The binder covers a patch on an endonuclease from Lactobacillales where a helix ends and the chain continues through loops and a second short helix. Leucine, proline, isoleucine and tyrosine side chains make much of this surface nonpolar, while arginine and lysine add positive charge.

Target sequence: MSIKKQCNHAGCRELVPFNEKYCQKHQKTVKRVYKKDYHERKANEGRYFAFYRSKAWRKLSYTYRLNHPVCEECLSHGIIVKSDMVDHMEEIRDNWDRRYDETNLRALCWSCHNTKTARERKRRELNQ

Starting minibinder, 63 residues: MREEWRERVMGALEKIADEILEEQFPPEEREKIKKWLIENMVQDAADATVDRFMKDLGLKDDQ

Co-folded model of the target and the binder:
Amino acid sequence: MSIKKQCNHAGCRELVPFNEKYCQKHQKTVKRVYKKDYHERKANEGRYFAFYRSKAWRKLSYTYRLNHPVCEECLSHGIIVKSDMVDHMEEIRDNWDRRYDETNLRALCWSCHNTKTARERKRRELNQ
Amino acid sequence: MREEWRERVMGALEKIADEILEEQFPPEEREKIKKWLIENMVQDAADATVDRFMKDLGLKDDQ
């Protein structure tokens, strides 16, 4: 189902698909804004990449796994599988301030992590 | 059942300890640190994990 929304340009009443920001008339006015938004988005991607490689994160995630040694998703199904990584329940792109919050962490095996990631990507694509 | 689960959890903890040691410590320190982890953390963590597992499945402690 294609859900429509109003064009984001101030005062414009054109309806566009929900995943579109602007009608055709106003797409040209956003090309310079889009270039700035692209650079800001690229900087944020670097921030997340650096975070997961940081010494602080690696220390926290290893300590967390010593206290949560099995995949919590598999455990909920009665299966004991070693955890492989620590996942943020609320993604850091959605709430940067909770990146070190242990109540926002969950230990998963790669299979469950990859399954979750595929579901979230599909969900975001449908909601755009 | 409990002892089987405890052994599997212990195995998982030992593998995690090995991953930490390989990434963060030089080879000459790893054996001492691993012995410390097993003696001071891993056994209690395994018991707590098995207790949580049994509780989540609604099983008795005597199984």

Every structure and every effect on binding described here comes from computation, not measurement.

At the start, the binder's first helix sets W5, R8 and V9 against target I80, and A12 and K15 against target K82. Binder L13, I16 and I20 together cover target Y62, R65, L66 and P69, with I16 also reaching target K82. Salt bridges join binder E19 to target R65 and K82, and binder E23 to target R58. From the second helix, M41 meets target L66, T49 meets target P69, and F53 meets target L75 and I80. Each design is made from, and compared with, the best so far, called the working design.

## Design 1: M41->R

The model predicts essentially unaltered binding for M41->R. In the binder's second helix, methionine rests against target L66, whereas arginine forms a hydrogen bond with target N67. The polar contact may roughly repay the loss of the nonpolar one. The starting sequence remains the working design.

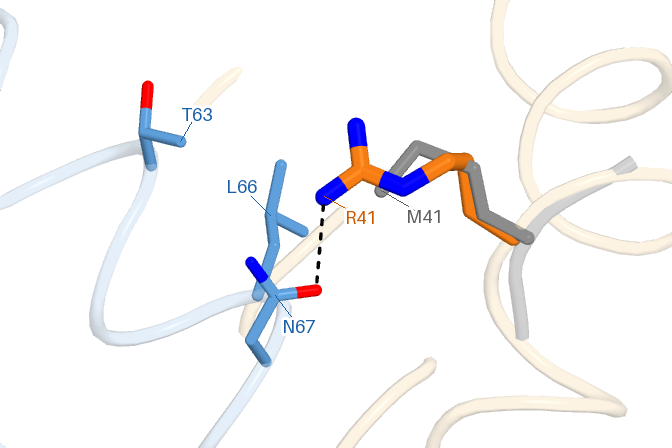
M41->R beside target T63, L66 and N67, with the old binder laid onto the new pose, the old side chain gray, the new one orange and target residues blue. Only one of the repeated predictions is pictured each time, with dashes for its possible hydrogen bonds; the text follows the consensus of the predictions, so the two can differ.

## Design 2: A12->I

When introduced into this binder, A12->I greatly improves predicted binding. Alanine at this first-helix position reaches only target K82; isoleucine keeps that contact and adds target P69. The larger, branched side chain probably fills space between the proline ring and the hydrocarbon stem of the lysine. The replacement is carried forward.

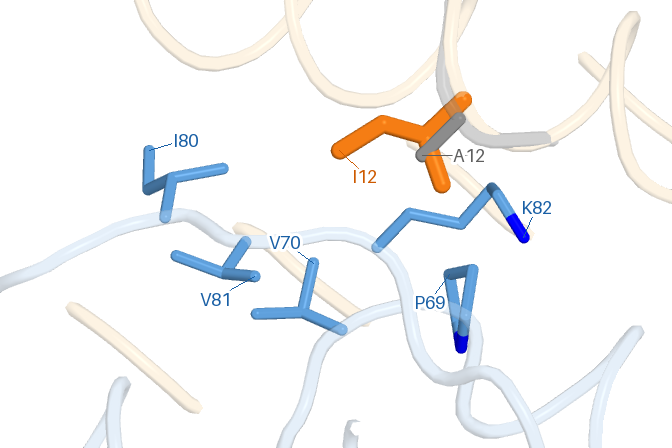
A12->I among target P69, V70, I80, V81 and K82.

## Design 3: K15->E + F53->I

Introduced together, K15->E + F53->I are an improvement for modelled binding. The partners stay the same: binder residue 15 lies against target K82, and binder residue 53 against target L75 and I80. Glutamate may suit the neighbouring lysine better than another positive charge does, and isoleucine may fit its site more comfortably than a ring, but their contributions cannot be separated. Both enter the working design.

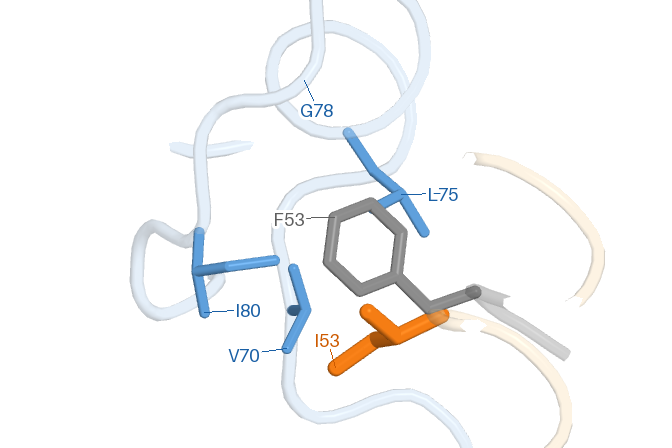
F53->I with target V70, L75, G78 and I80.

## Design 4: I16->Y + E19->Y

Against the working design, I16->Y + E19->Y is predicted to bind far more weakly. Binder I16 sits among target R65, L66, P69 and K82; tyrosine gains target Y62 but gives up P69 and K82. Binder Y19 only grazes target Y62, and the salt bridges to target R65 and K82 disappear. Binder E15 also parts from target K82, and binder E23 from target Y62. Excess bulk and lost charge pairing may both unsettle the first helix. Neither replacement is kept.

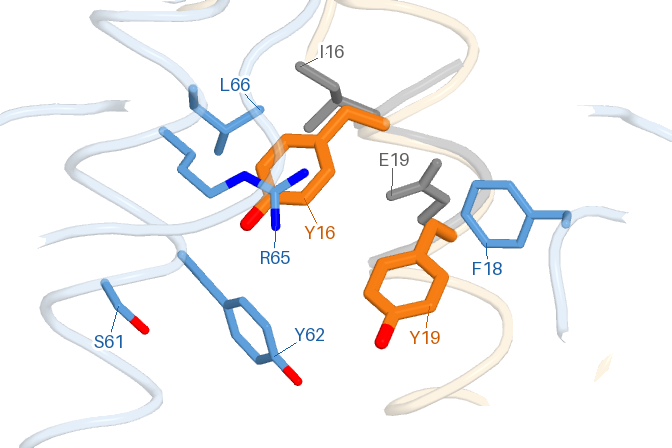
I16->Y + E19->Y near target Y62, R65 and L66, with the old binder laid onto the new pose.

## Design 5: V9->M + E19->L

For V9->M + E19->L, the model gives severely impaired binding. Binder residue 9 exchanges a faint contact with target P69 for a fuller one with target V70. Leucine at binder position 19 cannot form salt bridges with target R65 and K82, and binder R52 loses its hydrogen bond to the backbone of target N67. Removal of binder E19 is shared with Design 4, which suggests that its charge matters, although neither design isolates it. The pair is set aside.

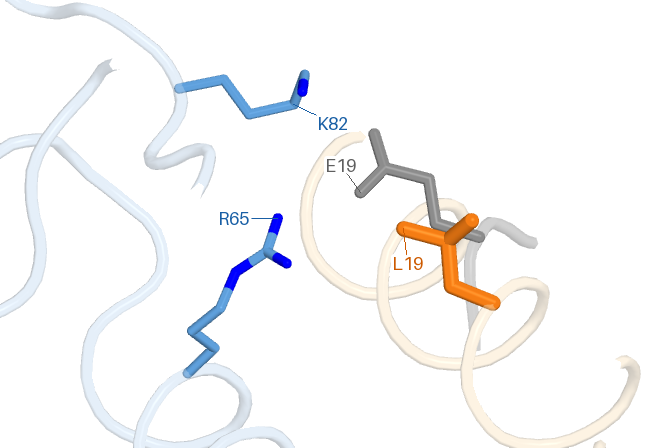
E19->L beside target R65 and K82.

## Design 6: I16->D + L37->W

When introduced into this binder, I16->D + L37->W sharply impairs predicted binding. The model cannot place this variant reliably, so its contacts are unknown. Beforehand, binder I16 nestles among target R65, L66, P69 and K82, while binder L37 has no consistent partner on the target. Burying a short, charged aspartate against leucine and proline is plausibly costly even with positive residues nearby, though the tryptophan may contribute. The working design stands.

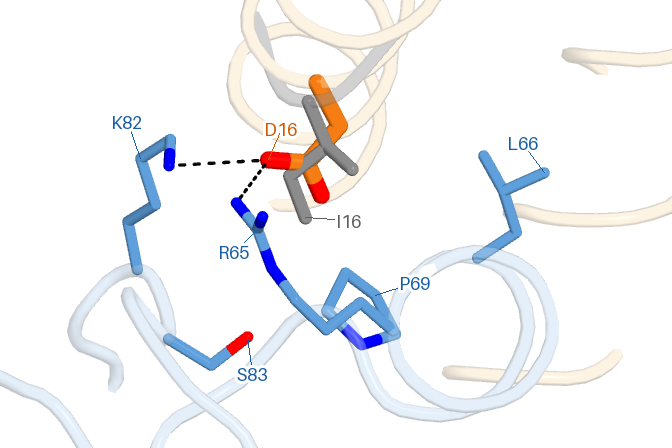
I16->D with target R65, L66, P69, K82 and S83.

## Design 7: A45->M

Introduced into this binder, A45->M is a neutral change for computed binding. From the second helix, alanine just brushes target L66, and methionine settles against it. Since other binder residues already cover that leucine, further contact may add little. Alanine stays.

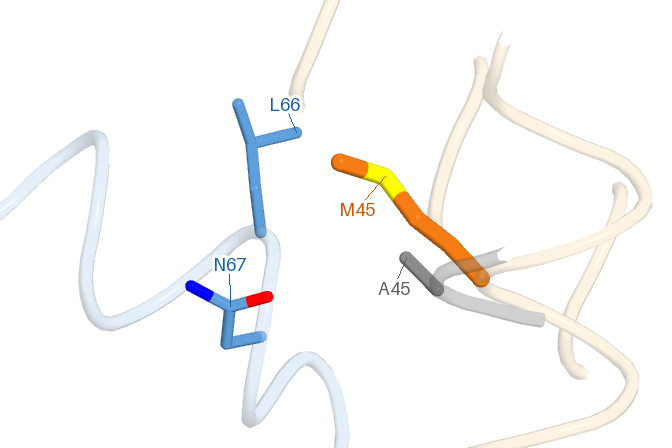
A45->M next to target L66 and N67.

## Design 8: L37->E + I53->T

Compared with the working design, L37->E + I53->T is much weaker in predicted binding. Threonine at binder position 53 retains target L75 but loses target I80, as might be expected of a smaller, more polar side chain. Binder residue 37 makes no stable contact with the target in either form, although a charge there could disturb the binder's own helix packing. Either replacement may be responsible, and neither is retained.

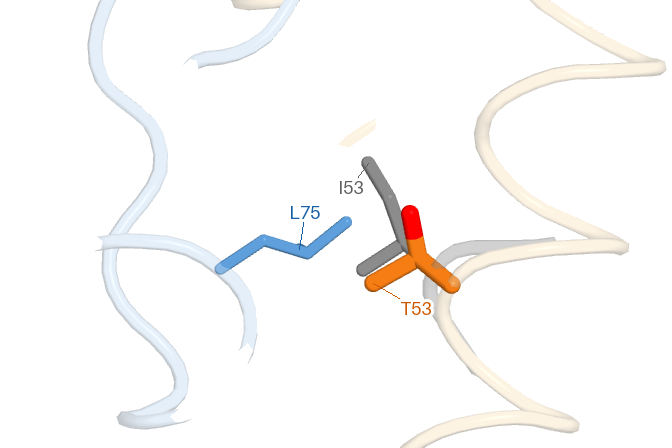
I53->T beside target L75, with the old binder laid onto the new pose.

## Design 9: I20->Y + L57->Y

Modelling I20->Y + L57->Y shows about the same binding. Binder residue 20 keeps target Y62 but loses target L66. Binder L57 lies against target G78, whereas tyrosine only skims target H77 and G78. Meanwhile, binder E19 no longer sits close to the like charge of target D84, a relief that may offset the reduced contact. The working design is unchanged.

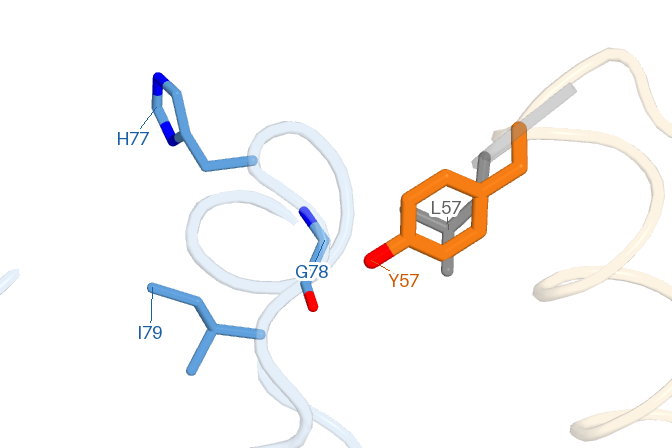
L57->Y near target H77, G78 and I79, with the old binder laid onto the new pose.

## Design 10: R8->I + R52->H

When introduced into this binder, R8->I + R52->H has no appreciable effect on predicted binding. Binder R8 lies along target I80 and hydrogen-bonds to its backbone, while binder R52 bonds to the backbone of target N67. The replacements lose these bonds and make only glancing contact with target I80 and L75, respectively. Such bonds may be worth little where water can substitute for them. Both arginines stay.

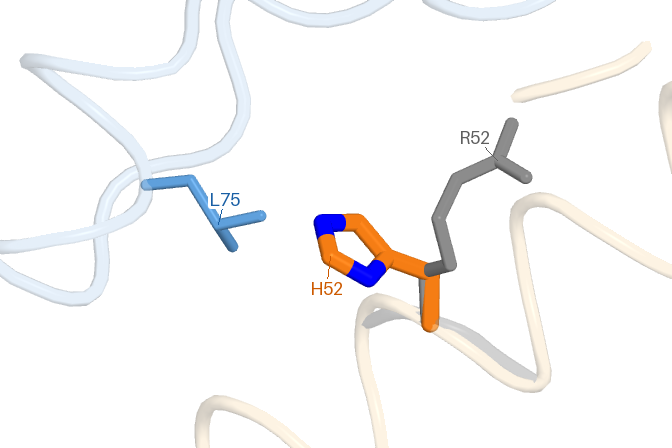
R52->H beside target L75, with the old binder laid onto the new pose.

## Design 11: L13->F

Introduced into the first helix, L13->F is a setback for predicted binding. Both side chains lie against target L66 and P69, but with phenylalanine present, binder I16 loses contact with target R65. The rigid ring may crowd a site that leucine already fills, shifting its neighbour one helical turn away. Leucine is retained.

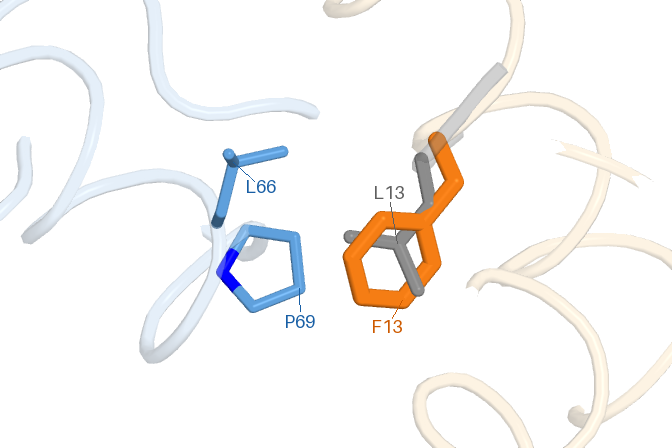
L13->F against target L66 and P69.

## Design 12: R8->M + Q24->R

Relative to the working design, R8->M + Q24->R is equivalent in modelled binding. Methionine preserves the contact with target I80 without the backbone hydrogen bond, again suggesting that this bond is dispensable. At the end of the binder's first helix, arginine leans on target Y62 as glutamine does. Neither replacement is adopted.

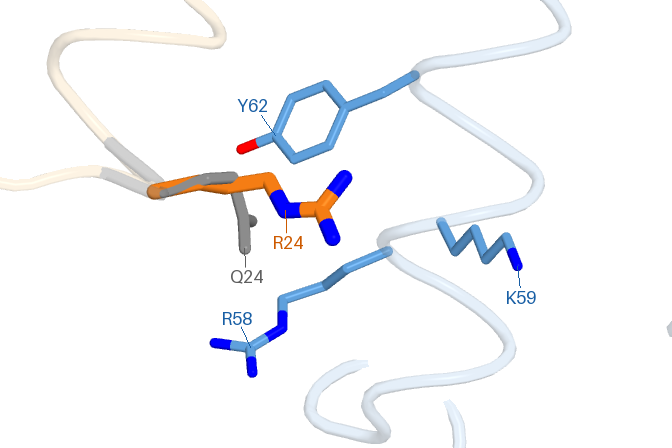
Q24->R with target R58, K59 and Y62.

## Design 13: I16->H + I53->V

The prediction for I16->H + I53->V is greatly impaired binding. No dependable arrangement of the complex emerges, so new contacts cannot explain the result. A polar histidine ring may fit poorly where binder I16 meets target L66 and P69, and valine may be too short to span target L75 and I80. Every design that alters binder I16 fares far worse, though always with a second replacement present. Both isoleucines remain.

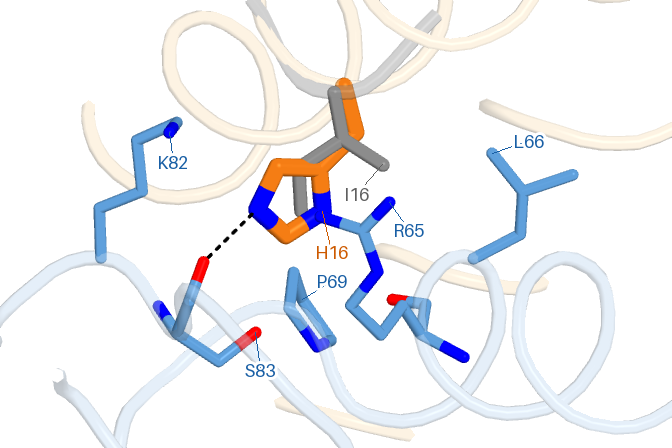
I16->H with target R65, L66, P69, K82 and S83.

## Design 14: Q24->I

When introduced alone, Q24->I leaves predicted binding about the same. The binder's glutamine rests on target Y62, which isoleucine scarcely reaches. Together with Design 12, this suggests that position 24 contributes little and tolerates varied chemistry. Glutamine is kept.

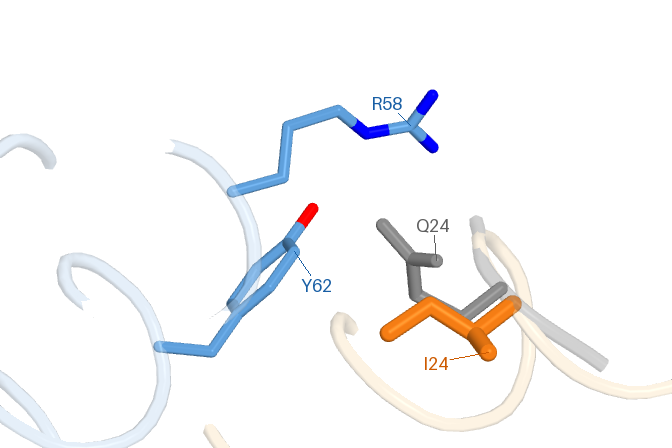
Q24->I near target R58 and Y62.

## Design 15: R8->K

Introduced into this binder, R8->K is neutral for expected binding. Lysine keeps the positive charge and the contact with target I80, but lacks arginine's hydrogen bond to that residue's backbone. This single replacement supports the inference that the bond adds little. The working design keeps arginine.

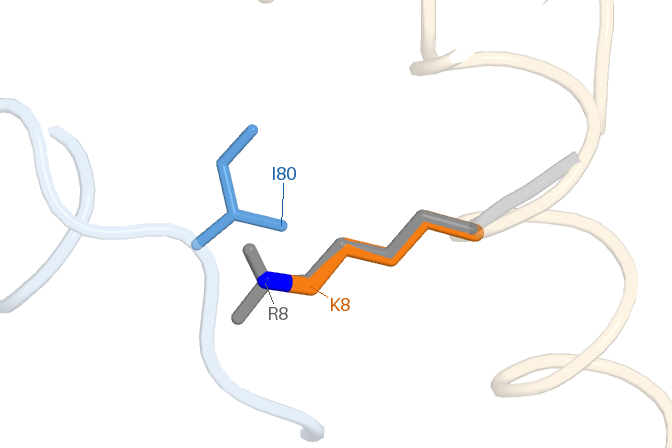
R8->K beside target I80.

## Design 16: R52->K

Set against the working design, R52->K is predicted to bind about equally well. The hydrogen bond to the backbone of target N67 is lost, and lysine makes only light contact with target H68 and L75. As with histidine in Design 10, the interface appears not to depend on that bond. The replacement is not carried forward.

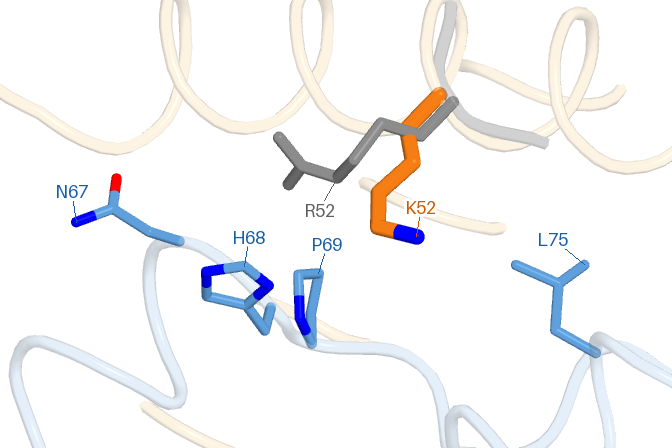
R52->K among target N67, H68, P69 and L75.

## Design 17: D56->R

For D56->R, the model predicts improved binding. Near the end of the binder's second helix, aspartate touches target L75, while arginine extends across target L75 and S76. Its longer hydrocarbon stem probably covers the leucine better, although the charge reversal may also matter. The gain comes even as binder I53 loses target L75 and binder E23 loses target Y62. The replacement joins the working design.

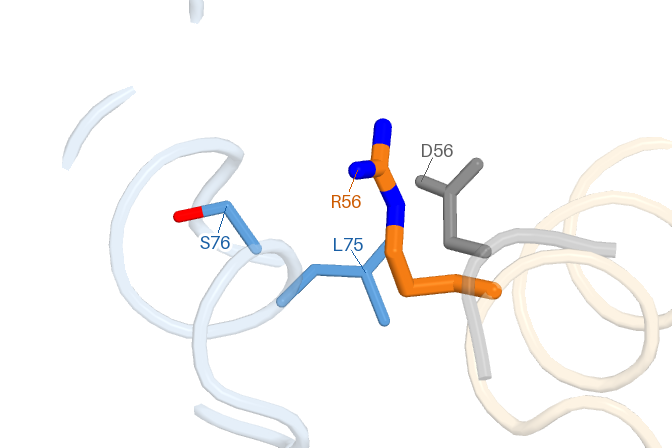
D56->R against target L75 and S76.

## The resulting binder

Design 17 is the best overall. It carries A12->I + K15->E + F53->I + D56->R and is predicted to bind far better than the start.

Final sequence: MREEWRERVMGILEEIADEILEEQFPPEEREKIKKWLIENMVQDAADATVDRIMKRLGLKDDQ

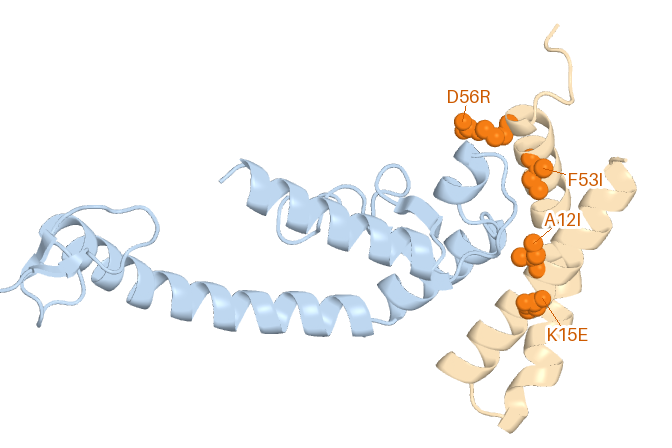
The whole final complex, with the target pale blue, the binder pale orange and the side chains that differ from the start as orange spheres.

## What this target wants

The predictions favor a core of medium-sized aliphatic side chains on the binder's first helix, with I12, L13 and I16 covering the surface around target L66, P69 and K82. Isoleucine in place of alanine at position 12 is the clearest single gain. Beside this core, they favor binder E19 paired with target R65 and K82, and possibly binder E15 near the same lysine, though the evidence for both comes from paired replacements. On the second helix, they favor isoleucine at 53 against target I80, also tested only in pairs, and arginine at 56 over target L75 and S76.

Binder positions 8, 24, 41, 45 and 52, and the pair 20 and 57, accept the replacements tried without predicted benefit. The predictions argue against phenylalanine at binder position 13 and, with less certainty about the individual cause, against aromatic or charged residues at 16, loss of the negative charge at 19, and smaller side chains at 53. Replacements of binder L37, which lies against target L66 in the final complex, also call for caution.